The target is a DUF7041 domain-containing protein from Arthropoda.

Target sequence: MKEPSDSSDGKAVSHFEVSRIAVKVPPFWRENPAIWFLQLESQFITNGIVQDSTKYHTVVASVETEILSQVSDIITSPPNNDMYKTLKKRLINIFSDSEERRLKKLLQDA

Starting antibody Fv, with heavy (HC) and light (LC) chains each numbered sequentially: VH: EVQLVQSGAEVKKPGESLRISCKGSGYSFTDDDISWVRQMPGKGLEWMGRIDPKNSGTNYSPSFQGHVTLSADKSISTAYLQWSSLKASDTAIYYCARLDFEPVYTLDSWGQGTLVTVSS VL: DIQMTQSPSSLSASVGDRVTITCRASQSIYNGLNWYQQKPGKAPKLLIYAAFLLHSGVPSRFSGRLSGTDFTLTISSLQPEDFATYYCQQIYSSSGTFGQGTKVEIK

Modelled complex:
Amino acid sequence: MKEPSDSSDGKAVSHFEVSRIAVKVPPFWRENPAIWFLQLESQFITNGIVQDSTKYHTVVASVETEILSQVSDIITSPPNNDMYKTLKKRLINIFSDSEERRLKKLLQDA
Amino acid sequence: EVQLVQSGAEVKKPGESLRISCKGSGYSFTDDDISWVRQMPGKGLEWMGRIDPKNSGTNYSPSFQGHVTLSADKSISTAYLQWSSLKASDTAIYYCARLDFEPVYTLDSWGQGTLVTVSS
Amino acid sequence: DIQMTQSPSSLSASVGDRVTITCRASQSIYNGLNWYQQKPGKAPKLLIYAAFLLHSGVPSRFSGRLSGTDFTLTISSLQPEDFATYYCQQIYSSSGTFGQGTKVEIK
């Protein structure tokens, strides 16, 4: 029976990477993204995730490509600061009003 | 540090038009929506609607749709609430508040309120 | 439309009392509820968001709780500065409906 390798090649896993592994992101809720973000942020609190960039990358890694295509400008050219806040506001504004808010905006522009 | 400063009290007659203002400072004005909340004398809070100052997109409560107009001038960090024809029942205090997306949909900073009195 | 039914409409209490205020939503809104405090002649002020999370600077004597569609705001030991009117607000829908308010008065 082979013993487990006791090699410690010297690189500790950062607290960040461990914390991110523990986060379980629910499926994006198109019909109510505001509540989805409240659920996600409870996960961030319980796992000690506080950095804006970590939250941003968690969303980008977890949300379907079809959803991300609607915010591709942010994905391809993220702002220097407040990346998570920017993405959150954008996803909420695109989806949270449902078709009613979107239709009202289109009619006001016409 | 965040401040919302509203225009002063107004005394009007039914049928007159009115526009009141809400000027934001201490934050990037276009980053957050401005919500408007009515409080009739001795009554509770009623959400009227909100505006995104970046693109002028609006969302109105059904109770106020068609009666008021929300607008914004981002170049001077100011949001507006407007009536084309006031009614006596429009007598109330009107608050503007910043709708913050951190965490989500909180009214975390409020203006001082504008008293509008509409009397025949 | 989502209706928020707040109770009681008013209550009288003494300093040191435990006070509980209830909001009931007409449908499931998950944790999409905020609580506000308003003192006479002042603008409202955010207390609690996401049903149970304290806003920055809010004393720990305030707490929020949810069970199904029932939401409670509790003040564990009422202080003189807590005499005010309290409002819940749902943020599940874009209309952002407020409850009717609960006035907490000194006994």

All structures and binding changes described here were computed, and none was measured.

## Step 1: HC 105, LC 50 and 91

HC Y105->F changed a tyrosine that lay against target A34 and I92 and hydrogen-bonded to S96, while LC A50->Y and I91->R changed residues beside target L38. The combination was predicted to weaken binding greatly, so the starting design remained the baseline. The variant could not be placed reliably, but crowding around L38 and the missing hydroxyl were plausible causes.

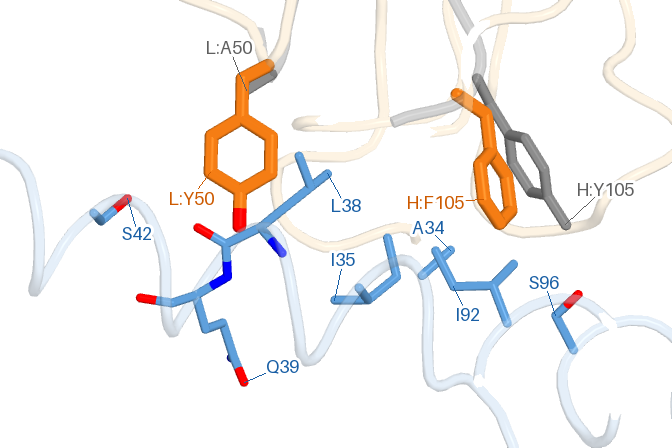
LC A50->Y and HC Y105->F are overlaid on the earlier pose near target A34, L38 and S96, with old side chains gray, new ones orange and target residues blue. These views use one predicted model apiece and draw its polar contacts as dashes; the text goes by what most predictions agree on, which may be fewer bonds.

## Step 2: HC 103

HC P103->S replaced a proline whose backbone hydrogen-bonded to target K88. The result was a poorer predicted binder and was dropped. Its binding mode was uncertain. Serine can make the same backbone bond, so proline's contribution may have been to stiffen CDR-H3.

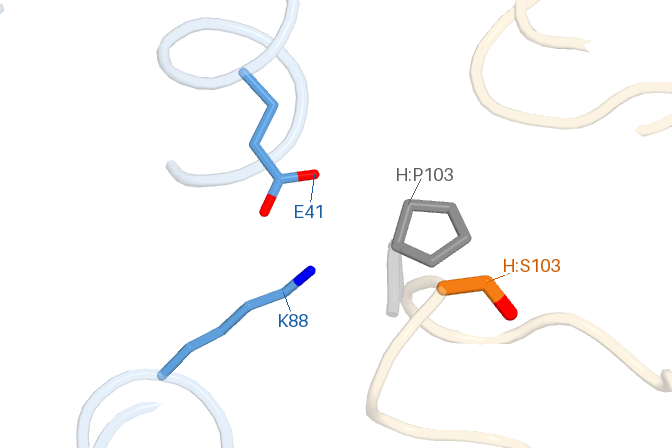
HC P103->S is shown with target E41 and K88.

## Step 3: HC 101, 104 and 105, LC 92

HC F101->H, V104->L and Y105->F altered the residues surrounding target I92, and LC Y92->D replaced a ring resting on target W29 and I35. Predicted binding weakened sharply, and the baseline stood. No dependable structure emerged, though polar replacements probably suited these hydrophobic patches badly.

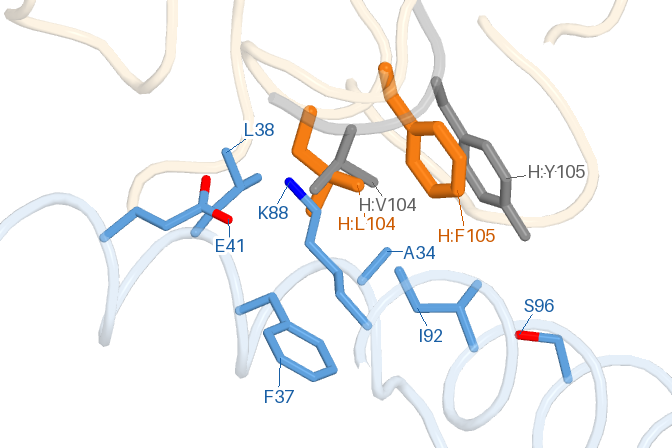
HC V104->L and Y105->F appear beside target A34, L38 and I92.

## Step 4: HC 101

HC F101->Y added a hydroxyl to a residue that contacted target K89 and I92 and made a backbone hydrogen bond to K88. This was predicted to strengthen binding and became the baseline.

The tyrosine kept those contacts and added a hydrogen bond to target N93, the likely source of the gain. Elsewhere, HC D100 formed a salt bridge with target K85, HC V104 reached target K88, and LC N31 hydrogen-bonded to target S42. In exchange, HC E102 and P103 lost their bonds to K88, and LC A50 lost contact with target L38.

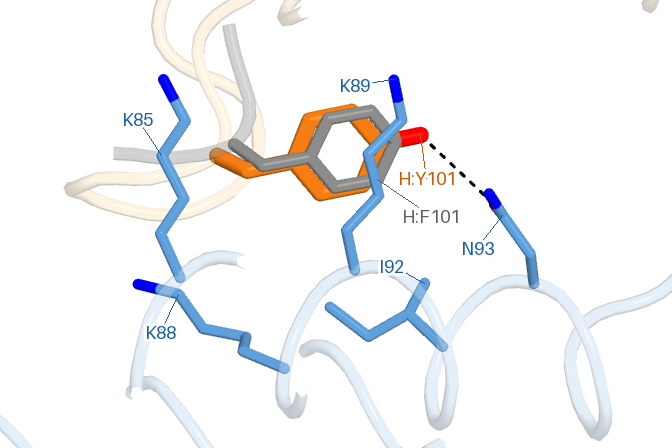
HC F101->Y is shown among target K88, K89, I92 and N93.

## Step 5: HC 31, LC 31 and 53

The substitutions were HC D31->S, LC N31->L and LC L53->R. The aspartate's backbone had bonded to target K89, the asparagine had hydrogen-bonded to target S42 and the L38 backbone, and the leucine had touched target I45. The variant was a better predicted binder, and all three were carried forward.

HC S31 kept the backbone bond and LC R53 still touched I45. LC L31 gave up the hydrogen bonds and settled against target L38 and Q39. HC E102 gained contact with target K85, while LC I91 eased away from L38. Nonpolar cover over the target helix may have helped, although no substitution was tested alone.

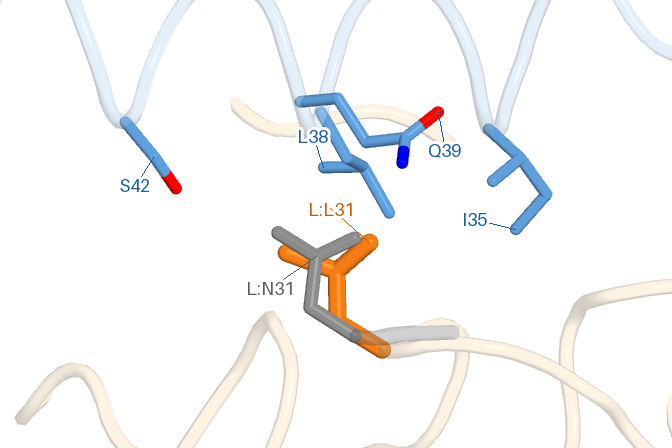
LC N31->L faces target L38, Q39 and S42.

## Step 6: HC 102, LC 31, 53 and 92

HC E102->L changed a neighbor of target K85. LC L31->A, R53->I and Y92->S changed residues touching target L38, I45 and W29, respectively. Together they were predicted to weaken binding severely and were discarded.

The pose shifted. HC L102 touched target Y84 and K85, and CDR-H2 gained hydrogen bonds to target N93 and S96. However, the new LC residues made little or no contact, and HC V104 left target A34 and I92. The lost packing probably outweighed the new bonds.

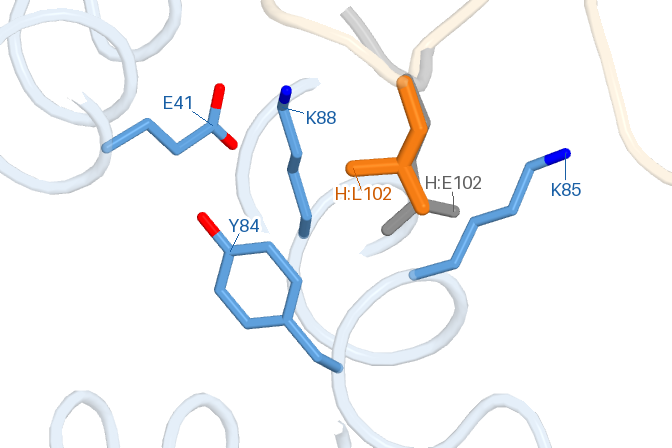
HC E102->L is drawn with target Y84, K85 and K88.

## Step 7: HC 102 and 104, LC 32 and 92

HC E102->K, beside target K85, accompanied HC V104->W, amid target A34, L38, K88 and I92. LC G32->Y and Y92->N altered residues near target I35. This was a much poorer predicted binder and was not kept. Its placement was unresolved, but the large rings may not have fitted, and lysine may have repelled K85.

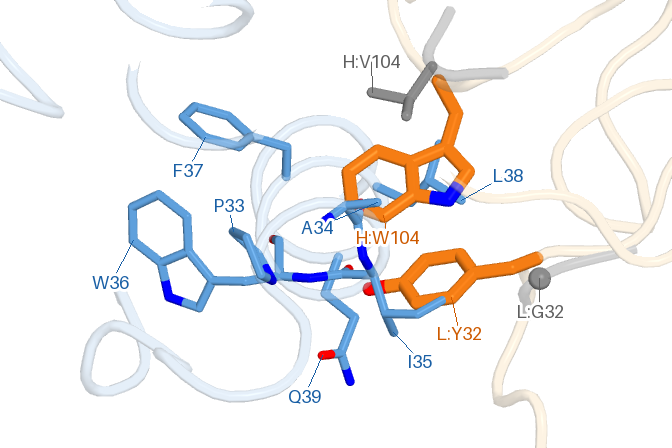
HC V104->W and LC G32->Y are overlaid on the earlier pose near target A34, I35 and L38.

## Step 8: HC 103 and 104, LC 30

HC P103->I and V104->M enlarged residues near target L38, and LC Y30->W enlarged a ring lying on target W29 and I35. Predicted binding was far weaker, leaving the baseline unchanged. Without a trustworthy structure, excess bulk and a looser CDR-H3 were only possible explanations.

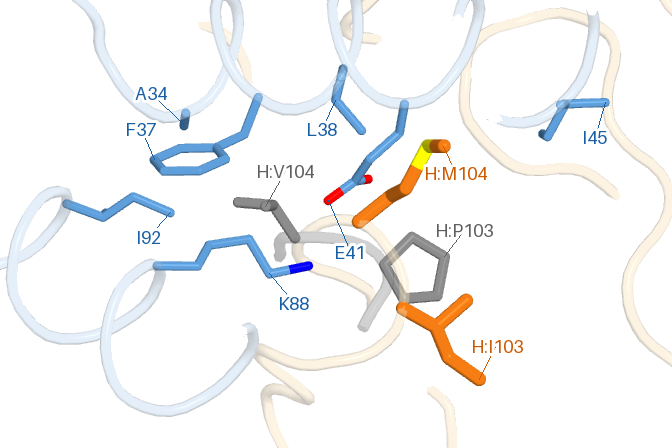
HC P103->I and V104->M are overlaid on the earlier pose beside target L38, K88 and I92.

## Step 9: HC 57 and 59, LC 30 and 52

LC Y30->H changed that same ring on target W29 and I35. It came with HC G57->M, which had no stable contact, HC N59->E, which grazed target E100, and LC F52->E, which grazed target S42. The set was predicted to strengthen binding and became the baseline.

Histidine preserved the ring's contacts, and the other new residues made no lasting ones, so contacts did not explain the gain. The added negative charge may have complemented the lysine-rich site.

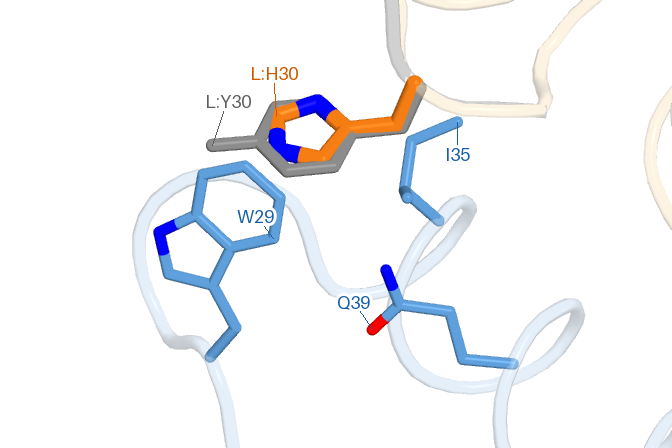
LC Y30->H sits beside target W29, I35 and Q39.

## Step 10: HC 104, LC 30 and 92

HC V104->L lengthened the side chain touching target A34, L38 and I92, while LC H30->N and Y92->W replaced the rings on target W29 and I35. A poorer predicted binder resulted and was set aside.

HC L104 traded target I92 for K88, LC N30 lost W29, and LC W92 kept most of tyrosine's contacts. HC E102 reached target Y84 and formed a salt bridge with K55, but also approached the like-charged E41. Looser hydrophobic packing and that repulsion may both have contributed.

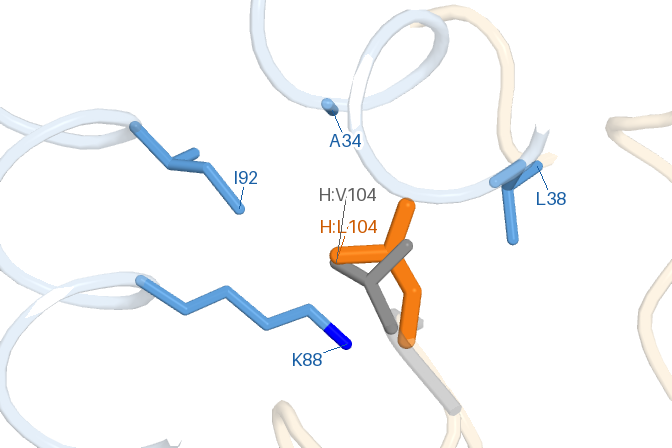
HC V104->L is shown with target A34, L38, K88 and I92.

## Step 11: HC 101 and 104, LC 29 and 91

HC Y101->F removed the hydroxyl bonded to target N93, and HC V104->L was again tried beside target I92. LC I29->K and I91->T changed residues in glancing contact with target I35. The variant was a far poorer predicted binder and was rejected. Its geometry was uncertain, but reversing step 4 probably accounted for some of the loss.

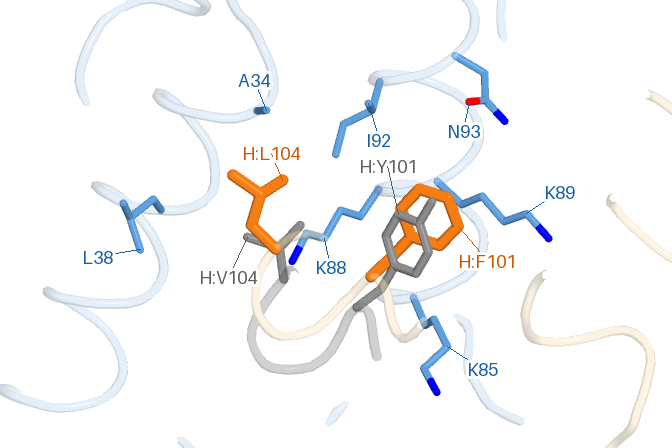
HC Y101->F and V104->L appear with target L38, I92 and N93.

## Step 12: HC 52, LC 53 and 92

HC D52->E lengthened a salt-bridge partner of target K89, LC R53->L restored leucine at target I45, and LC Y92->N replaced the ring against target W29, N32 and I35. This was predicted to weaken binding greatly, so the baseline held. No reliable pose was found, though losing the ring was a plausible cause, as in steps 3, 6 and 7.

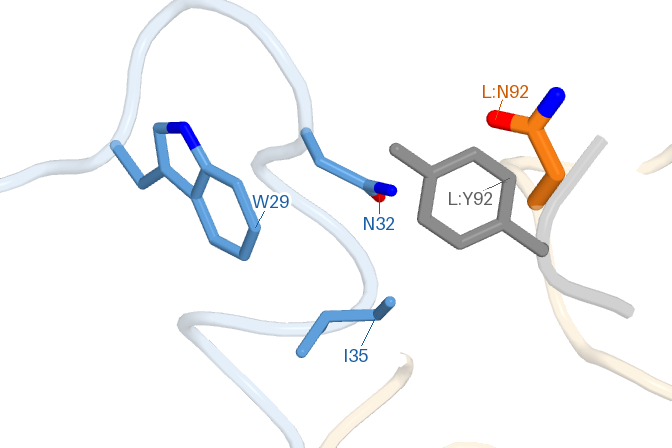
LC Y92->N is drawn beside target W29, N32 and I35.

## Step 13: HC 31 and 101, LC 31 and 53

HC S31->D and Y101->F reverted residues bonded to target K89 and N93, respectively. LC L31->A shortened the side chain on target L38 and Q39, and LC R53->F changed the one on target I45. Predicted binding fell steeply, and none was retained. The interface was poorly defined, but the missing hydroxyl and reduced cover over L38 were reasonable suspects.

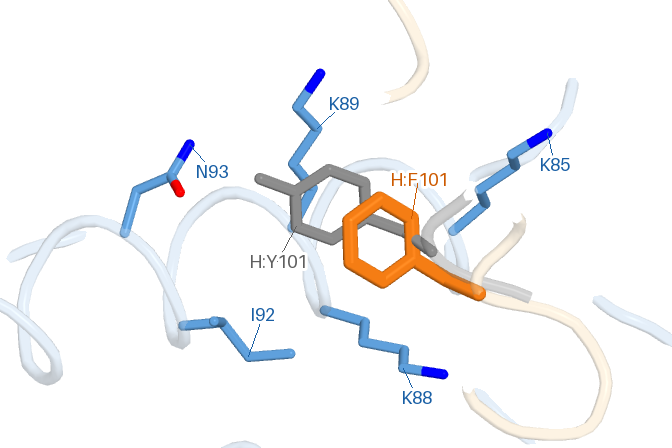
HC Y101->F is shown near target K89, I92 and N93.

## Step 14: HC 52 and 101, LC 91

HC D52->S removed a charge paired with target K89, HC Y101->F removed the hydroxyl at target N93, and LC I91->V trimmed a residue skimming target I35 and L38. This much poorer predicted binder did not replace the baseline. It could not be positioned with certainty, perhaps because it had lost polar anchors on neighboring turns of one target helix.

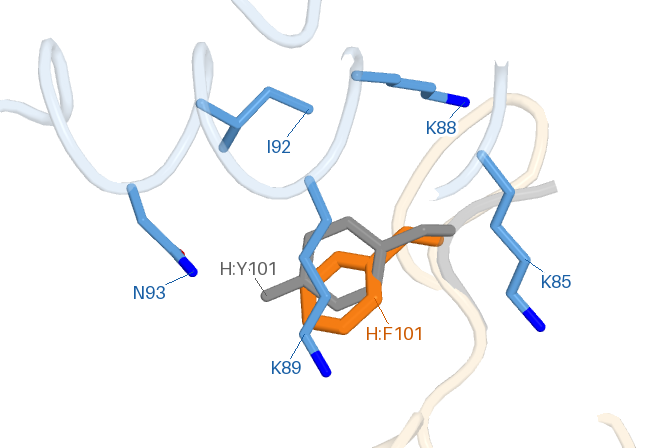
HC Y101->F appears alongside target K88, K89 and N93.

## Step 15: HC 33, 52 and 105, LC 49

HC D33->E and D52->E lengthened the aspartates paired with target K89. HC Y105->W enlarged the ring on target A34 and I92, and LC Y49->M changed a framework residue without stable contact. The substitutions were predicted to weaken binding substantially and were dropped. The new contacts were unclear, but longer acids may have strained the salt bridges, and tryptophan may have been too large.

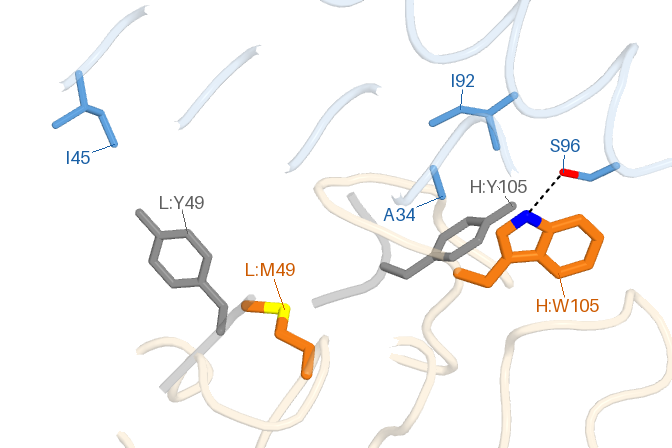
HC Y105->W and LC Y49->M are shown with target A34, I45, I92 and S96.

## The final design

The best design came from step 9 and was a far better predicted binder than the start. It carried HC D31->S, G57->M, N59->E and F101->Y, with LC Y30->H, N31->L, F52->E and L53->R.

Final sequence: VH: EVQLVQSGAEVKKPGESLRISCKGSGYSFTSDDISWVRQMPGKGLEWMGRIDPKNSMTEYSPSFQGHVTLSADKSISTAYLQWSSLKASDTAIYYCARLDYEPVYTLDSWGQGTLVTVSS VL: DIQMTQSPSSLSASVGDRVTITCRASQSIHLGLNWYQQKPGKAPKLLIYAAERLHSGVPSRFSGRLSGTDFTLTISSLQPEDFATYYCQQIYSSSGTFGQGTKVEIK

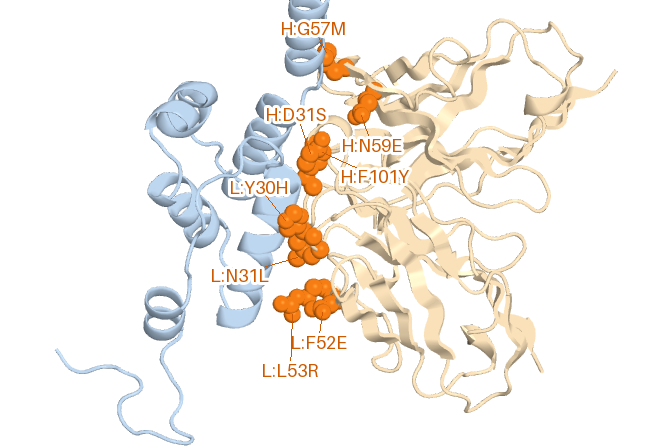
The final complex has the target in pale blue, the binder in pale orange and side chains that differ from the start as orange spheres.

## What the predictions favored

The predictions favored close hydrophobic packing bordered by acidic residues. Tyrosine at HC 101, covering target I92 and bonding to N93, and proline at HC 103 had the clearest support, since each was tested alone. The remaining preferences were inferred from contacts and combined substitutions.

The patch of target A34, L38 and I92 suited a compact valine at HC 104 beside tyrosine at HC 105. Target W29 and I35 suited tyrosine at LC 92 and a modest ring, histidine or tyrosine, at LC 30. LC L31 covered target L38 and Q39, and LC R53 reached target I45. At the border, HC D32 and D100 paired with target K85, and HC D33 and D52 with target K89.

The predictions argued against enlarging HC 104, removing the HC 101 hydroxyl or the HC 103 proline, putting small polar residues at LC 92, adding bulk at LC 32 or 50, and altering the aspartates that held target K89.